Designing a minibinder for the UPF0212 protein TK1194

A protein surface that mixes exposed hydrophobic side chains with charges and open backbone poses a chemical problem: a partner has to cover the greasy parts without burying polar groups unpaired. The UPF0212 protein TK1194 presented such a surface to an 86-residue minibinder with three helices. Nothing here was measured; the structures were predicted, and every statement about binding was inferred from them.

The target sequence was: MGDYVVVLEAPIIVKDVETSEDAINVAVSKVTKALNKEKLDFVRVEIGYSQCPVCGAHFESAFVIGSVGLVGMYLTLKVYNAQSIEHAERIAKAVVGKALKKVPLKVFEIRELEHDGENGIEAEELNGEDV

The starting binder was: GPPSPEAFLERMRKMLDELKENGEETMLFNFRDFLALFQAFFAEIREEGDKEEQREFAKEATELFEEFLDLMEEFMDDDDDDDDDN

A model of the two together, with the target as the first chain:
Amino acid sequence: MGDYVVVLEAPIIVKDVETSEDAINVAVSKVTKALNKEKLDFVRVEIGYSQCPVCGAHFESAFVIGSVGLVGMYLTLKVYNAQSIEHAERIAKAVVGKALKKVPLKVFEIRELEHDGENGIEAEELNGEDV
Amino acid sequence: GPPSPEAFLERMRKMLDELKENGEETMLFNFRDFLALFQAFFAEIREEGDKEEQREFAKEATELFEEFLDLMEEFMDDDDDDDDDN
């Protein structure tokens, strides 16, 4: 069993927007409202960030053509007492997916949480010879 | 040197073809990288001086992005209304 931080990426399509800034604001509002309705206000909502695979340039993930925008969001939550990484992923997708119906969710990153000072015994040093 | 507009378009076409071909495997498709590709393309082409050539490239990129949006919308709307209680 372990505790995990799961970052999901979610594509959000917004309409009737003219700029990437407008698209971001609308997408954040839409996602935040949906999460709050399901009492998931502990889920952190952030604009995504990406790097062009051809030239390496970095961008906030928001682009608008023809009054329609696509916004990439990062949704971060902690999952406690999961049996495995795969279990933590399923839990995160299920919980967030209930609030964000019809939005495909992909795991961007998942990490196991570490705890300082487990039971007072630490393997802090390779110098067992110094103990 | 810097990548040509054709290099961006070729990559856009390839990624879009992979998405169409492997719809169930959409999780292998990184929509953020695809989006960054368009962002970089339009930023670079606007800094170049040849507007006639830029129009042809921009037209194709716009069509590819619109096609991508249509596919994404299908993924987002597909099956939810038909999937109650069978």

In the starting model, binder helix 2 ran through the middle of the interface. Its R32 formed a salt bridge with target E9, while its L35, A36, Q39 and A40 lay against the target's strands. Binder helix 1 met the target loop from P53 to C55, and helix 3 covered hydrophobic target residues including I13, I65 and L70. Each variant was compared with the baseline, meaning the best design up to that point.

The first variant combined L35I and D79W, and it ranked higher than the start. In the binder's tail, D79 had made no lasting contact, whereas tryptophan reached target I12, K30, V31, A34, L100 and V103, a largely nonpolar patch suited to a broad ring. In helix 2, isoleucine traded target F63 for V71. The newly covered patch was a plausible source of the gain, though neither substitution was tested alone. Both entered the baseline.

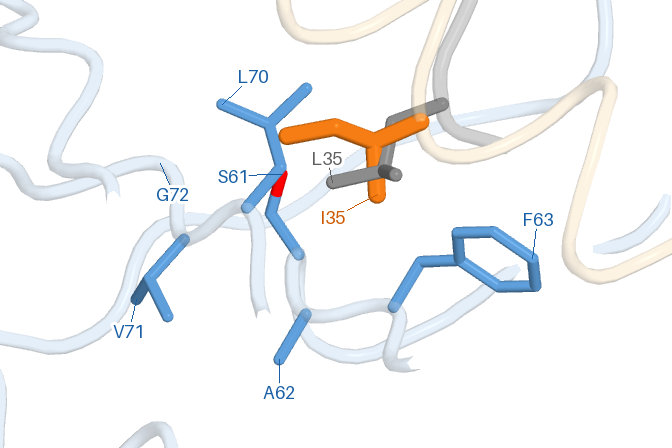
L35I beside target S61, A62, F63, L70 and V71, with the old side chain gray, the new one orange and target residues blue. Dashes in these pictures mark polar contacts in a single prediction; a bond that most other predictions lack is treated as absent in the text.

F29Y with D83F was predicted to diminish binding. Both sat in binder loops. Tyrosine leaned more fully on target K106, and phenylalanine met target A34 where aspartate had grazed K37. Meanwhile binder R32 slipped away from target S50 and Y74, so packing at the edge may have come at the center's expense.

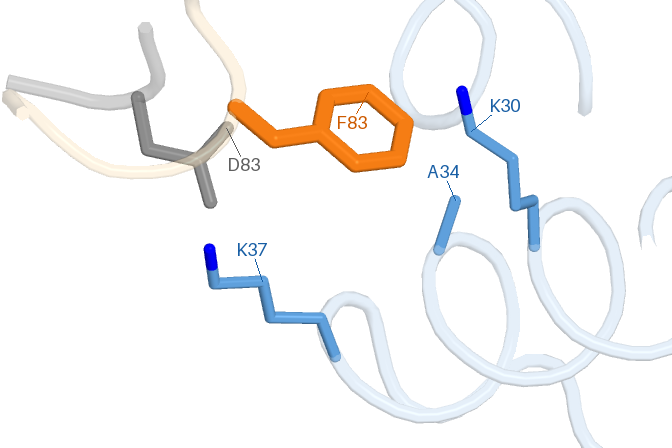
D83F with target K30, A34 and K37.

The combination of R32W, F42H, E74D and F75Y ranked far lower. Tryptophan spread over the target's strands and hydrogen-bonded to E9, but could not reproduce arginine's salt bridge. Further along helix 2, the more polar histidine kept target F63 and lost I65. Both helix 3 substitutions loosened contact with target K102. Any of these losses could have contributed.

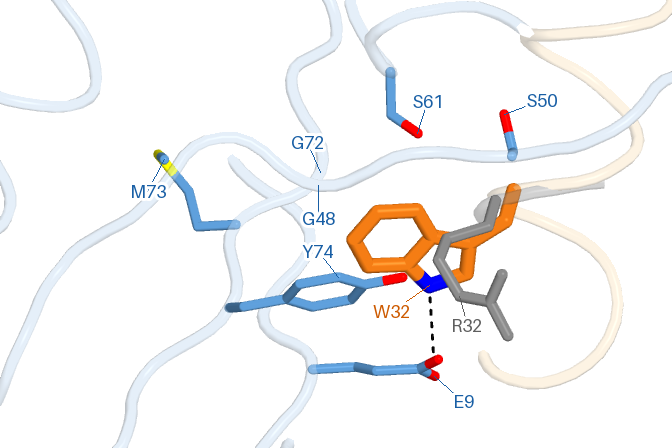
R32W among target E9, G48, S50, S61, G72, M73 and Y74.

F8Y and Q39N together were predicted to be neutral, and the baseline stayed. In helix 1, tyrosine covered target C52, V54 and C55 just as phenylalanine had. In helix 2, asparagine, one carbon shorter than glutamine, retained target F59 and the hydrogen bond to the A62 backbone. It gave up the bond to target E60 and its packing against A62 and F63, apparently at little net cost.

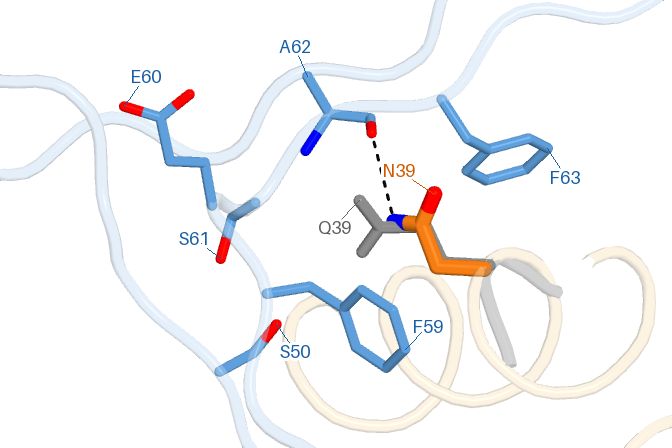
Q39N beside target F59, E60, A62 and F63.

R32N, A36N, F38W and D83I were computed to be strongly unfavorable as a set. The complex could not be modelled reliably, so the new contacts were unknown. In the baseline, binder A36 had sat against target S50, Q51 and C52, where a larger polar group might not fit. The variant also removed the charge paired with target E9, enlarged the ring next to target F63 and put a hydrophobic residue in the tail.

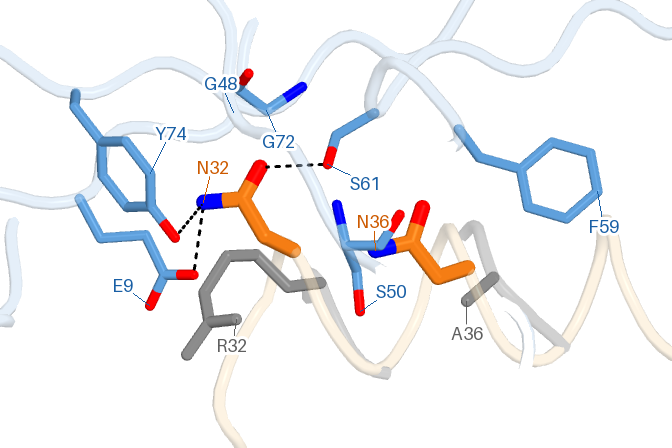
R32N and A36N with target E9, S50, F59, S61 and Y74.

A variant carrying F8V, R32M, Q39N and L69I ranked about level with the baseline and was not kept. Methionine gave up the salt bridge but laid its flexible chain against target E9, S61, G72 and Y74. Valine reached only target V54, asparagine behaved as before, and isoleucine preserved contact with target I13 and V68. The charge at binder position 32 therefore seemed replaceable, although a salt bridge gained between binder E73 and target K15 may have compensated.

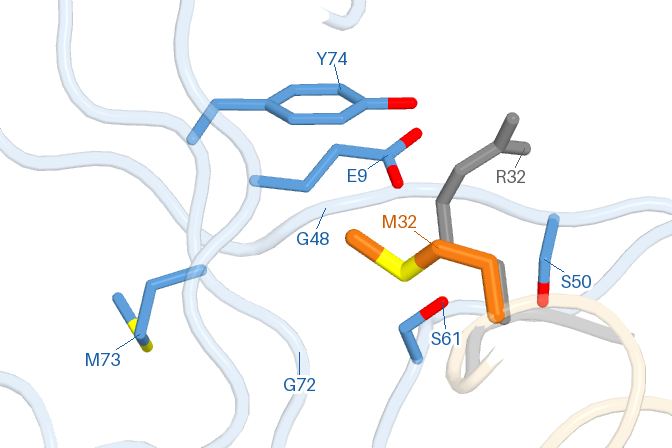
R32M among target E9, S50, S61, G72 and Y74.

R11E, F68L, F75L and D80A were jointly predicted to be deleterious. In helix 1, arginine had lain along target P53 and V54, while the shorter glutamate held only V54. In helix 3, the leucines largely withdrew from target L70 and K102, which the phenylalanines had reached. The tail alanine merely brushed target K30. Thinner coverage in several places was a reasonable explanation.

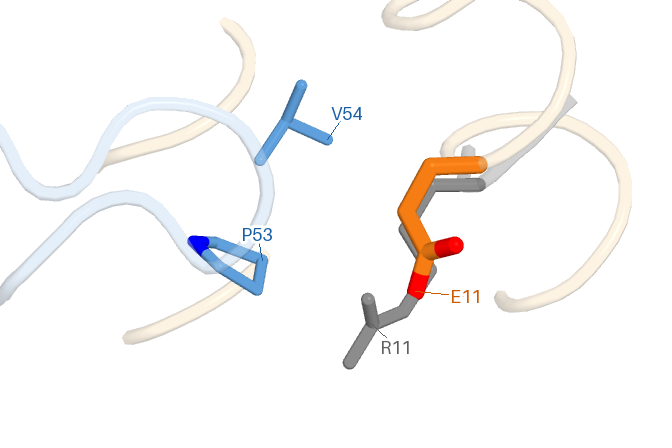
R11E next to target P53 and V54.

Next came R11I, A36L, L37I and F68W, which ranked far below the baseline. No dependable arrangement of the two chains emerged. Previously, binder R11 and L37 had both rested on target P53 and V54, and binder F68 on target L70. This variant again enlarged binder A36, making crowding a suspect, but the other substitutions could equally have been responsible.

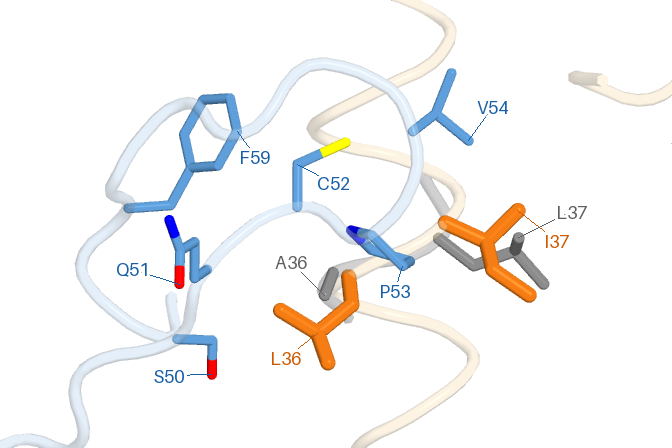
A36L and L37I with target S50, Q51, C52, P53, V54 and F59.

With F8G, R32L, F68L and D80P, the design ranked lower. Glycine left no side chain to cover target C52, V54 and C55, and it also tends to destabilize helices. Binder L32 made much the same contacts as methionine had, binder L68 again only skimmed target L70, and proline met target A34. Lost aromatic packing offered the simplest reading.

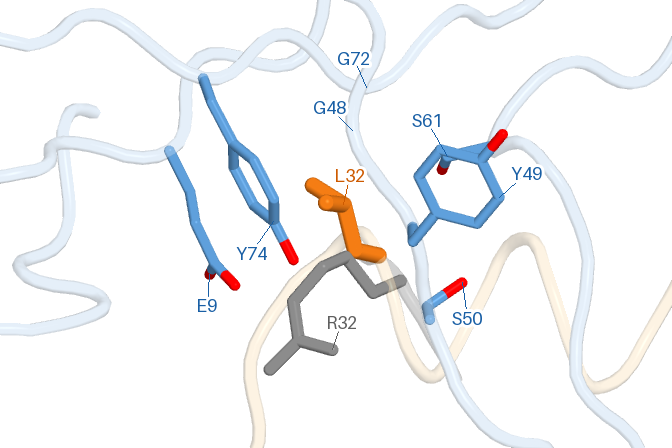
R32L among target E9, S50, S61, G72 and Y74.

The pair R32H and F65I was predicted to diminish binding sharply. The binder's placement was too uncertain for new contacts to be read. In helix 3, F65 had spanned target F63, I65 and L70, a hydrophobic patch that the smaller isoleucine might cover poorly. Histidine, short and mostly uncharged, might also have supplied neither arginine's salt bridge nor methionine's adaptable packing.

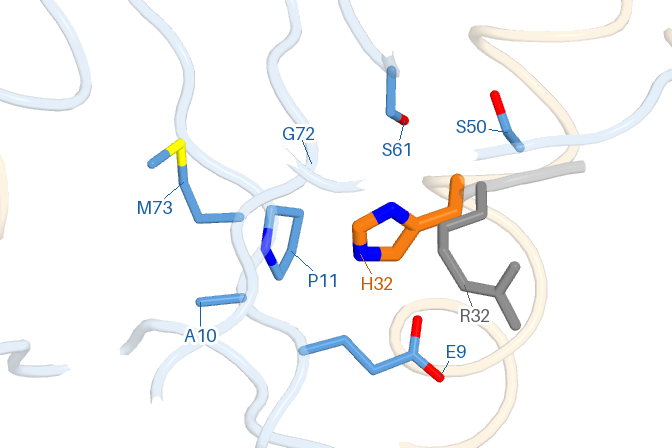
R32H, with the variant overlaid on the baseline's pose, near target E9, P11, S50, S61 and G72.

R11E, T26V, A40M and L69I came out as strongly unfavorable in the computation. Methionine in helix 2 added target C55 to alanine's contacts with C52 and F59, while binder F8 lost target C52 and C55, and binder E11 lost its hold on the target. The valine and isoleucine kept their predecessors' contacts. The longer side chain at binder position 40 may have pushed helix 1 off its loop.

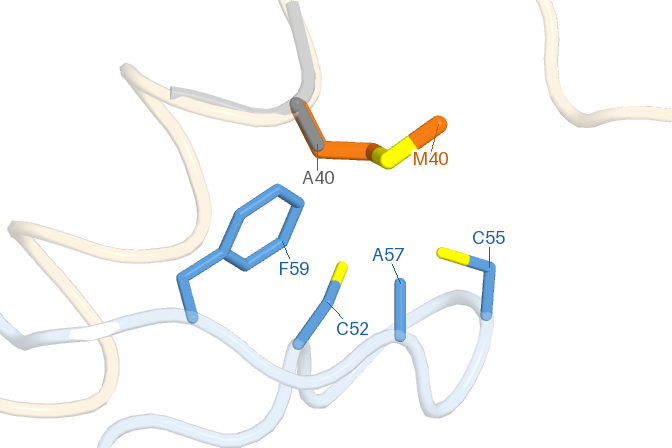
A40M beside target C52, C55, A57 and F59.

Pairing F29Y with I35S gave a much lower ranking. Isoleucine had nestled among target S61, A62, L70 and V71, whereas the small, polar serine made only glancing contacts, probably leaving a gap in the middle of the interface. Tyrosine again rested on target K106, and binder R32 now came close to that same positive charge. Since F29Y had appeared in another lower-ranked variant, serine could not take all the blame.

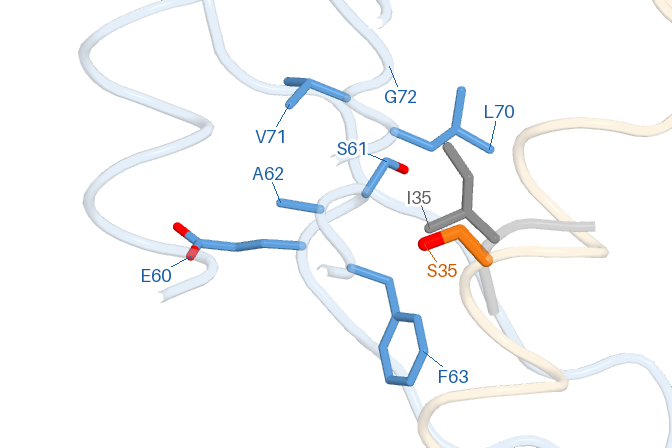
I35S with target S61, A62, F63, L70 and V71.

F31S, D33S, L69I and F75L left predicted binding essentially unchanged and were not adopted. Near the start of helix 2, the serines still touched target P11 and P53 respectively, although binder position 31 lost target P104. Isoleucine again held target I13 and V68, and leucine only grazed target K102. These positions appeared fairly tolerant, at least in this combination.

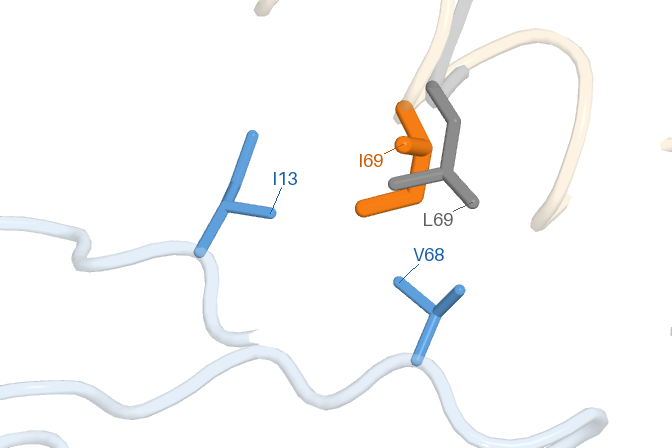
L69I against target I13 and V68.

R32M, Q39N, D77E and D83K were predicted to boost binding. Methionine lay against target E9, G48, S61, G72 and Y74, with a backbone hydrogen bond to S50, and asparagine kept the bond to target A62. In the tail, glutamate brushed target K102 and lysine found no stable partner. Elsewhere, binder I35, F38 and M76 gained target F63, I65 and P11 respectively. R32M and Q39N had already appeared in a neutral variant, so the difference might have come from the tail or from retaining binder F8 and L69; the contacts did not settle it. All four substitutions joined the baseline.

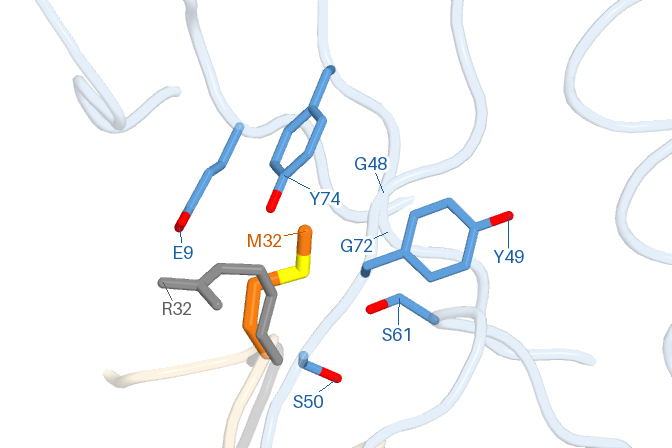
R32M with target E9, G48, S50, S61, G72 and Y74.

Against this baseline, A40T with F65W ranked far lower. Threonine reached target C55 and binder F8 lost it, echoing what had happened with A40M. In helix 3, tryptophan kept target F63, I65 and L70 but lost V68, and binder T62 came away from target I65. Extra bulk at either position may have disturbed a close fit.

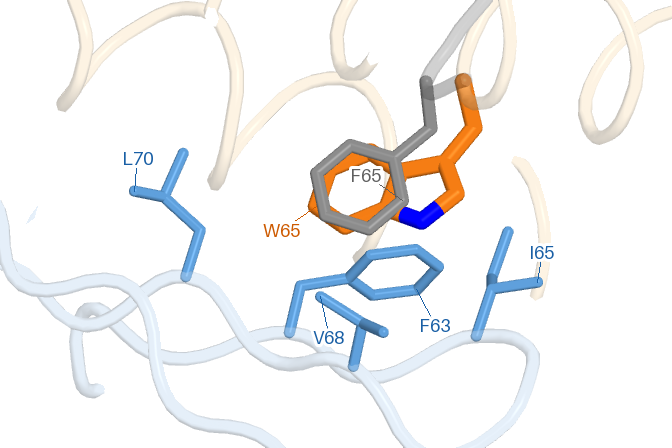
F65W beside target F63, I65, V68 and L70.

F29N and L64A together were computed to be unfavorable. Binder position 29 only skirted target K106 before and after, and position 64 in helix 3 had no lasting target contact, so direct contacts did not explain the result. Removing two hydrophobic side chains may have loosened the binder's own fold, consistent with contacts lost by its F31, M32 and I35.

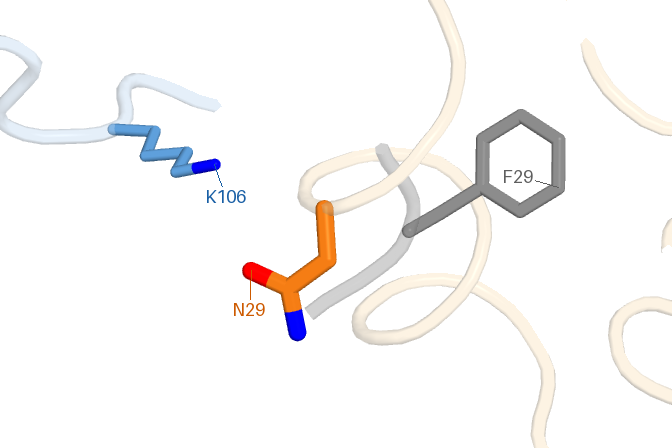
F29N next to target K106.

The best design overall thus carried R32M, L35I, Q39N, D77E, D79W and D83K. It ranked far higher than the start, and its interface was predicted with confidence.

Its sequence was: GPPSPEAFLERMRKMLDELKENGEETMLFNFMDFIALFNAFFAEIREEGDKEEQREFAKEATELFEEFLDLMEEFMEDWDDDKDDN

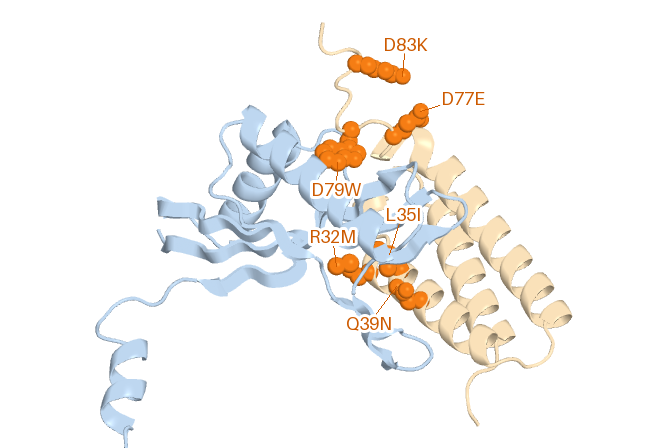
The final complex, with the target pale blue, the binder pale orange and the side chains that differ from the start as orange spheres.

Taken together, the predictions favored a closely fitted hydrophobic center. Binder position 35 suited isoleucine against target A62, F63, L70 and V71, with phenylalanines at binder positions 65 and 68 covering the patch around target L70. Position 32 accepted a long, flexible arginine or methionine, and position 39 an amide that bonded to the target A62 backbone. At the edges, the favored design kept an aromatic ring at position 8 over target V54 and C55, and set a tryptophan at position 79 among target I12, V31, L100 and V103. Nearby, its D80 and D82 paired with target lysines.

The warnings were less certain, because every variant changed several residues. The predictions disfavored designs that enlarged the alanines at binder positions 36 and 40, put serine at 35, stripped the side chain from 8, or replaced the phenylalanines at 29, 65 or 68. They favored small residues where helix 2 pressed close to the target, and large nonpolar ones where an open hydrophobic patch had room for them.